# Designing a minibinder against an MqsR family toxin

Our target is a type II toxin-antitoxin system MqsR family toxin from Bacteroidota.

Target sequence: MIELPNTVDNIELVQEFINETRERISNGVDITFTAKANSELEDLMLEYDITVEDIEHTILNLTPENYYRGIDPSGKADFNVCAFRAFVGKDNVEIYLKYGLEEDGLQILVFSNHIPDFPMNQPFKS

Starting binder: RLSKKEHKELKSFLDDNVEKAKKGKFDIKKFDKLYKKVAAKLSDKEDVEEMNEQLLDYVRVILQ

Every structure and binding effect here is computed, not measured, and may be mistaken.

## The binder's third helix and first residue

Let's begin with R1V+L55V+V61A, which ranks lower than the starting design. These swaps remove a positive side chain from the binder's first residue and trim two hydrophobic ones in helix 3. Neither design can be placed reliably on the target, so we have no contacts to explain the difference.

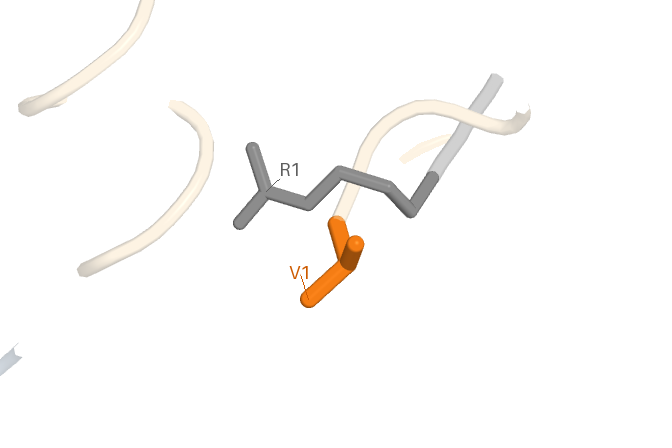
R1V, with the old binder laid onto the new pose; close-ups show old side chains in gray, new ones in orange and target residues in blue, though none is near enough to draw here. Each close-up shows one of several predicted models, with close polar atoms joined by dashes; a bond that most other predictions lack is treated as absent in the text.

Next comes Q54V, also a poorer predicted binder. It puts a short, branched hydrophobic side chain in place of a polar one in helix 3, and the placement remains uncertain. The starting design stays as our parent sequence, the one we build on.

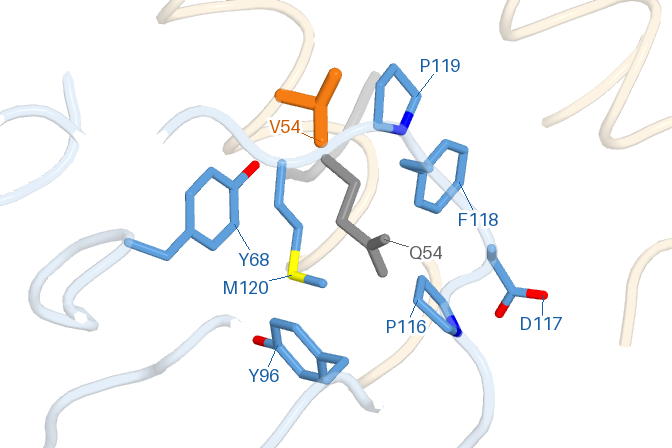
Q54V, with target Tyr68, Tyr96 and Pro116 through Met120.

Now take Q54M+L55F+V61Q. This candidate ranks far higher and becomes the parent sequence, and we finally have a well-defined complex to look at. Binder Met54 nestles among target Tyr68, Tyr96, Pro116, Phe118 and Met120, while binder Phe55 meets target Phe118. The binder's Gln61 makes no consistent contact.

Why might methionine suit a position where valine does not? Plausibly its long, flexible chain can reach into this largely hydrophobic patch and adapt to the rings. But the three swaps arrive together, so we cannot credit any one of them.

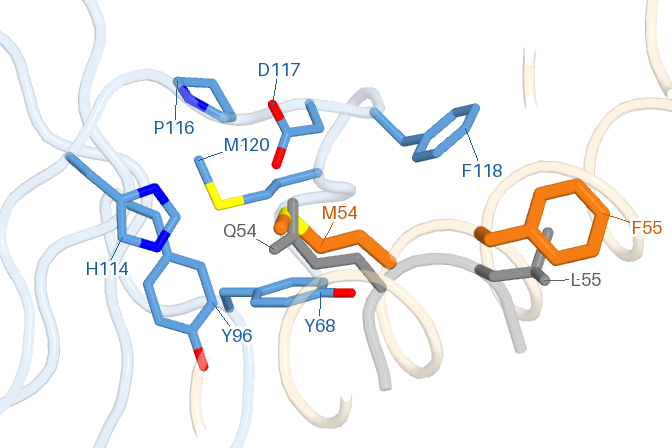
Q54M+L55F, with target residues including Tyr68, Tyr96, Pro116, Phe118 and Met120.

## Around target His114 and Phe118

K4H+E50L+M54E is expected to reduce affinity sharply, and the binder loses its defined placement. Look at what the parent sequence has here. Its Lys4 rests against target Tyr48. Its Glu50 forms salt bridges with target Lys36 and Lys98 and hydrogen bonds with target Ser112 and His114, none of which a leucine side chain can supply. Meanwhile, replacing binder Met54 with glutamate puts a charge into the hydrophobic patch. Either helix 3 swap could be costly.

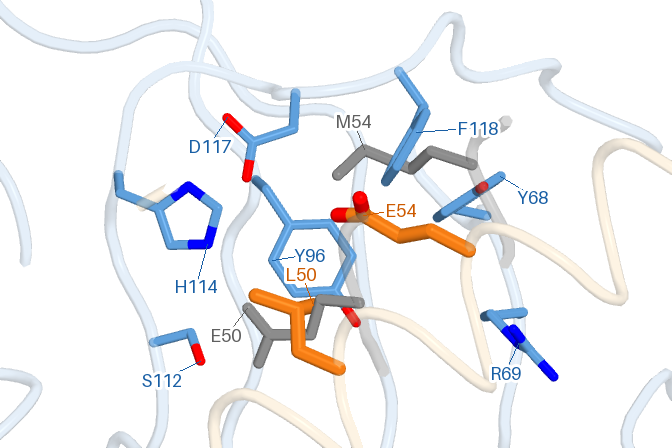
E50L+M54E, with target residues including Tyr68, Tyr96, Ser112, His114 and Phe118.

What about R1M on its own? It ranks far lower. Binder Arg1 forms a salt bridge with target Asp117 and hydrogen bonds with target His114 and the backbone of Ile115. Methionine keeps much of the length but lacks the charged tip, and no reliable complex emerges. That suggests this loop residue is a real polar anchor.

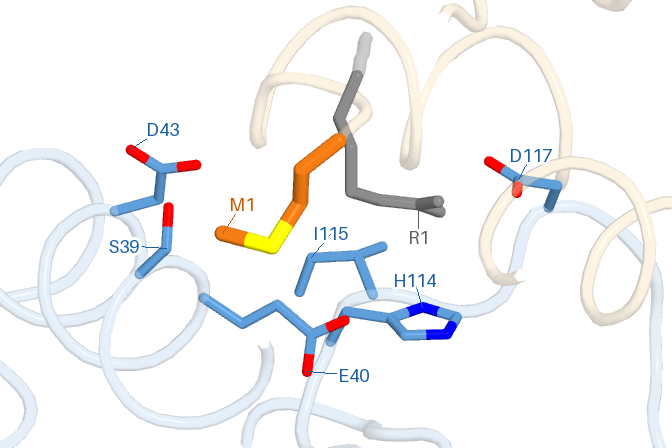
R1M laid onto the earlier design's pose, with target residues including Asp43, His114, Ile115 and Asp117.

In helix 2, Y35H is predicted to be very helpful, and we carry it forward. Binder Tyr35 lies against target Phe118, whereas histidine finds no lasting partner. Binder Met54 gains contact with target Asp117, but the binder's His7 and Leu10 let go of that residue, and its Leu14 leaves target Phe118. These contacts do not explain the gain.

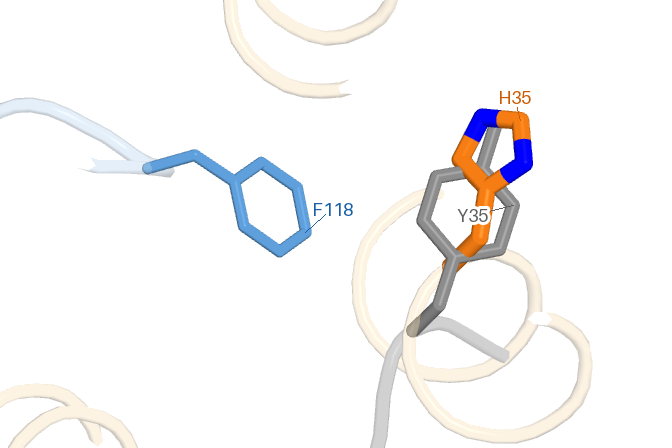
Y35H, with target Phe118.

The candidate R1S+V38I+D57Y is a much poorer predicted binder, and it sits differently on the target. Binder Ser1 only grazes target Lys36, giving up arginine's polar network, and binder Ile38 lacks valine's contact with target Phe118. At binder position 57, aspartate's hydrogen bond to target Tyr68 gives way to a tyrosine lying against target Phe118 and Pro119. New contacts elsewhere, including a salt bridge from binder Lys4 to target Asp43, evidently do not compensate. Given R1M, losing the arginine is probably part of the cost.

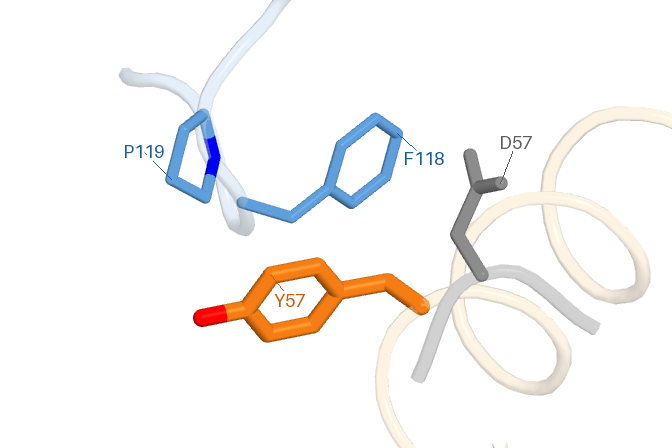
D57Y, with the old binder laid onto the new pose, beside target Phe118 and Pro119.

## The target's lysines and the binder's second and third helices

Now a charge reversal, E46K, which is predicted to be very harmful. In helix 3, binder Glu46 leans on target Lys36 and forms salt bridges with target Lys76 and Lys98. A lysine here would face those positive charges, and repulsion is a natural explanation for why the binder no longer settles into place.

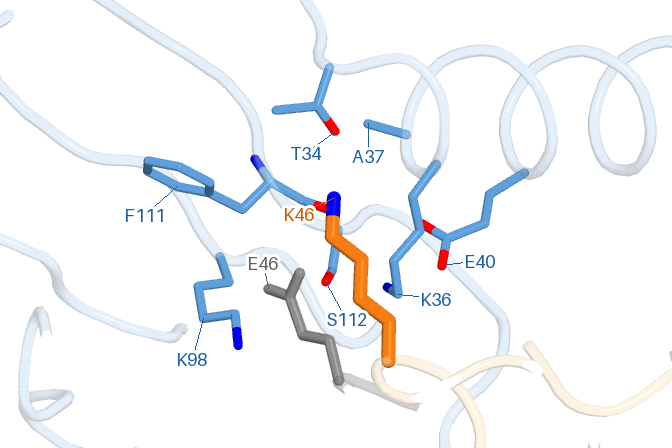
E46K laid onto the earlier design's pose, with target residues including Lys36, Glu40 and Lys98.

Back in helix 2, H35V ranks far lower and leaves the complex uncertain. Binder His35 has no consistent target contact in the parent sequence, so we cannot point to a lost interaction. Making the side chain smaller than tyrosine is evidently not enough. Perhaps valine, which branches close to the backbone, suits this helix poorly.

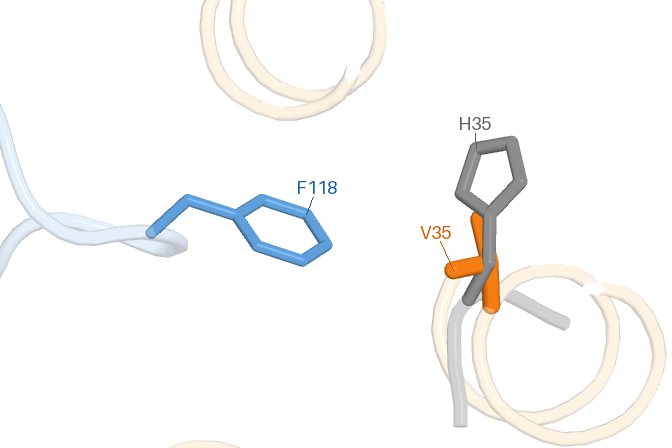
H35V, with target Phe118.

With E46Y, we again expect a large drop in affinity, and the binder has no clear placement. Tyrosine can form hydrogen bonds, but it is bulky and neutral, so it cannot reproduce the salt bridges to target Lys76 and Lys98. The position seems to need more than the absence of a positive charge.

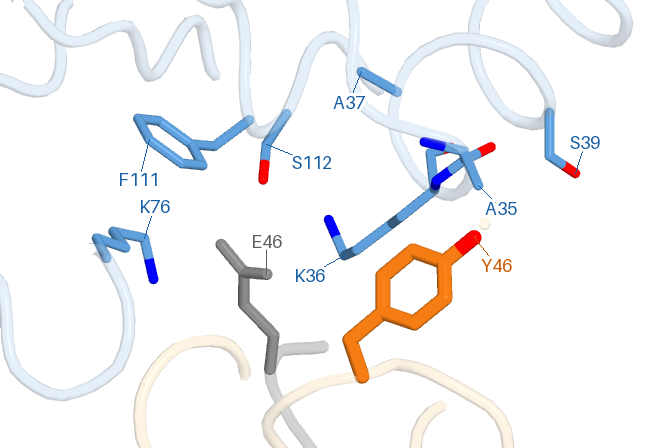
E46Y laid onto the earlier design's pose, with target residues including Lys36, Lys76 and Phe111.

E50Q+E53W+R60M gives a far poorer predicted binder, with no dependable complex. Glutamine keeps the shape of binder Glu50 but loses the charge that pairs with target Lys36 and Lys98. Tryptophan removes the salt bridge between binder Glu53 and target Arg69. Binder Arg60 only brushes target Met1, so it has less to lose. The missing acids are the likely suspects, though this candidate cannot separate them.

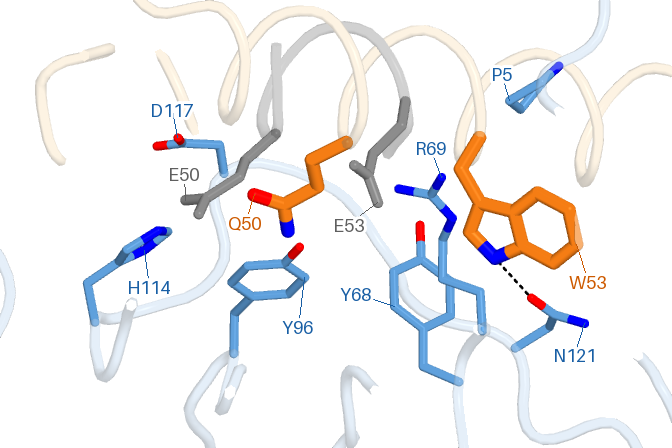
E50Q+E53W, with target residues including Pro5, Arg69, Tyr96 and His114.

And E46D? This, too, is predicted to be very harmful, and the binder's placement becomes uncertain. Aspartate keeps the negative charge and is just one methylene shorter. Taken with lysine and tyrosine, it suggests that binder position 46 needs both the charge and the reach of glutamate to engage the target's lysines.

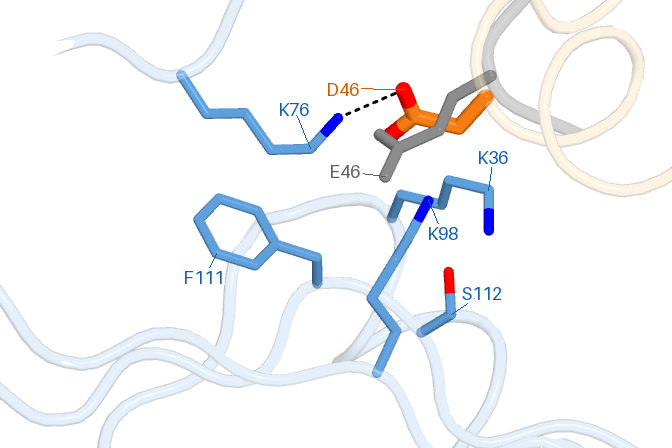
E46D, with target Lys36, Lys76, Lys98, Phe111 and Ser112.

## The target's N-terminus and aromatic patch

N52L is expected to enhance affinity greatly, and it joins the parent sequence. In helix 3, binder Asn52 has no regular partner on the target, while leucine reaches Ile2 in the target's N-terminal loop. Pairing these aliphatic side chains plausibly shields hydrophobic surface from water.

Notice that the binder also shifts. Its Arg1 leaves target His114 and Ile115 and now hydrogen bonds to the side chain and backbone of target Ser39. The benefit may therefore reflect the new seating as well as the leucine contact.

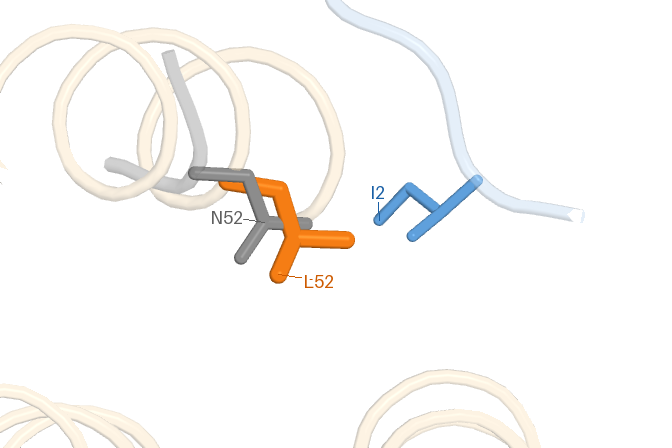
N52L, with target Ile2.

Against this new parent sequence, F31Y+D47W+M54N ranks far lower and cannot be placed with confidence. Each swap disturbs something. Binder Phe31, which touches target Ile2, acquires a hydroxyl. Binder Asp47 gives up its salt bridge with target Lys36 for a bulky ring. And binder Met54, seated against target Tyr96, Pro116, Phe118 and Met120, becomes short and polar. Any of these could contribute.

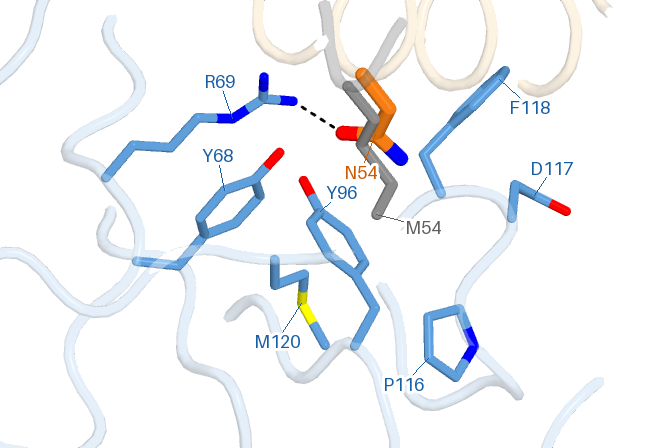
M54N, with target residues including Tyr96, Pro116, Phe118 and Met120.

K11T+D15L+D32S is expected to reduce affinity. Binder Leu15 makes fuller contact with target Phe118 than aspartate does. However, binder Lys11 lies along target Asp117 and Phe118, and threonine only skims Asp117. Binder Asp32 hydrogen bonds to the backbone of target Met1 and Ile2, a hold that serine does not keep, and the binder's Phe31 and Leu52 lose target Ile2 as well. A looser grip on the N-terminus may outweigh the new packing.

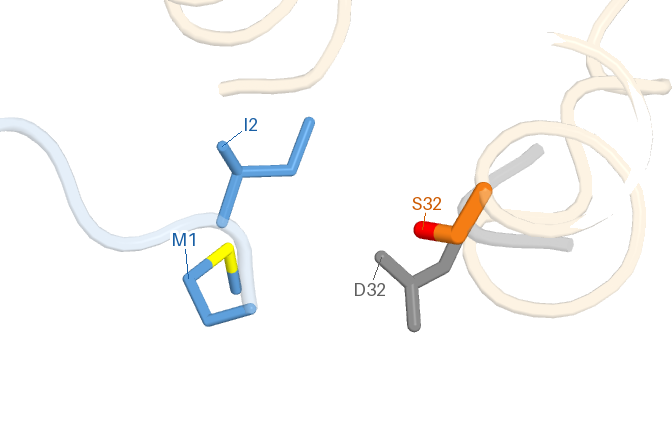
D32S, with target Met1 and Ile2.

In helix 2, I28W is predicted to be harmless, ranking about level with the parent sequence. The binder trades a glancing contact with target Ile2 for a ring resting on target Met1. There seems to be room for bulk here but little reward for it, so we keep isoleucine.

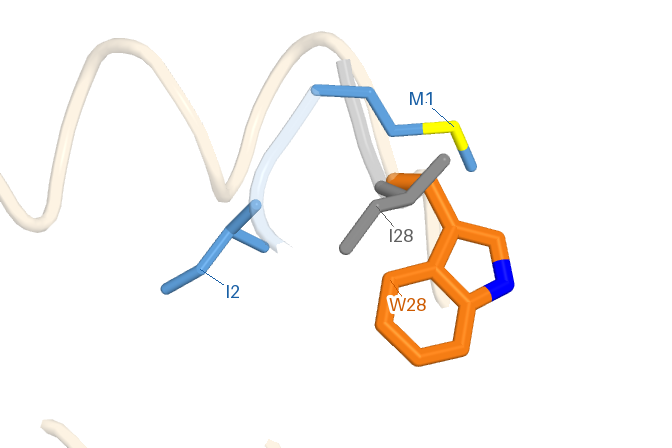
I28W, with target Met1 and Ile2.

E53I leaves the ranking essentially unchanged, and we do not carry it forward. Isoleucine loses the salt bridge to target Arg69, but it still lies against that residue and target Pro5, and it adds target Leu4. Hydrophobic contact may make up for the lost charge pair. So not every acid in the binder's third helix is as demanding as Glu46.

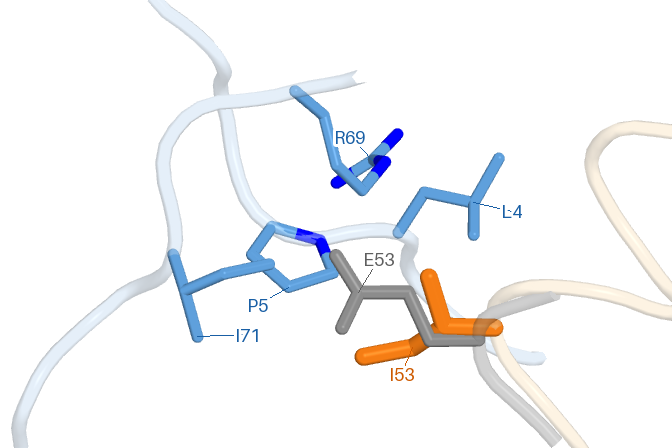
E53I, with target Leu4, Pro5, Arg69 and Ile71.

Then we have F55I, a much poorer predicted binder. Both side chains touch target Phe118, and the visible losses lie elsewhere. Binder Asp32 no longer rests on target Met1 or hydrogen bonds to the backbone of target Ile2, and binder Leu52 also parts from Ile2. One reading is that the aromatic ring seats the binder so that it can hold the target's N-terminus at the same time.

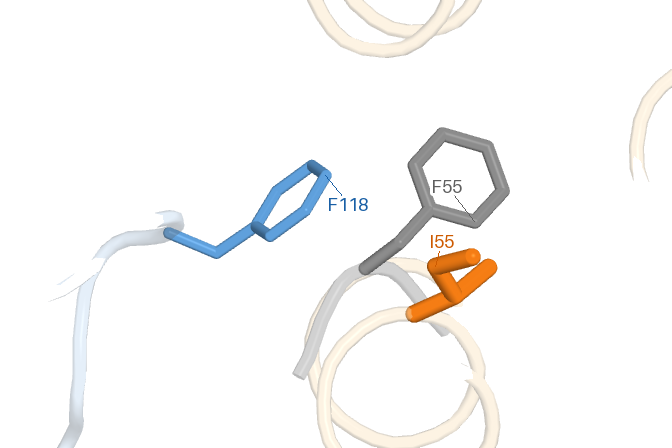
F55I, with target Phe118.

## The interface as a whole

Our best design overall carries Y35H+N52L+Q54M+L55F+V61Q. It ranks far higher than the start, and its interface is predicted with confidence.

Final binder: RLSKKEHKELKSFLDDNVEKAKKGKFDIKKFDKLHKKVAAKLSDKEDVEEMLEMFLDYVRQILQ

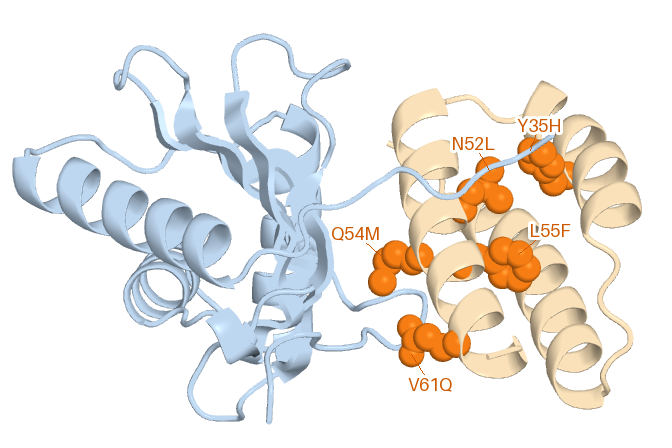
The final complex, with the target in pale blue, the binder in pale orange and side chains that differ from the start as orange spheres.

So what does this target want from a binder? The predictions favor a hydrophobic center on helix 3, with a long, flexible Met54 against target Tyr96, Pro116, Phe118 and Met120, and an aromatic Phe55 against target Phe118. They also favor a hold on the target's N-terminus. In the final complex, binder Leu52, Phe31 and now His35 gather around target Ile2, while binder Asp32 hydrogen bonds to the backbone there.

Around that center, they favor matched charges of the proper length. Binder Glu46 reaches target Lys76, and binder Arg1 pairs with target Asp43 while hydrogen bonding to Ser39. Binder Glu50 bridges target Lys36 and Lys98, and binder Asp47 also pairs with target Lys36. Remember that the case for binder Asp32, Asp47, Glu50 and Met54 rests on contacts and combined swaps. Binder positions 28 and 53 look more forgiving.

Finally, the predictions advise against replacing the binder's Arg1, shortening Glu46 or changing its charge, putting valine at position 35, or making position 54 polar. And they caution against treating similar side chains as interchangeable: aspartate for Glu46 and isoleucine for Phe55 both look conservative, yet each is expected to cost a great deal of affinity.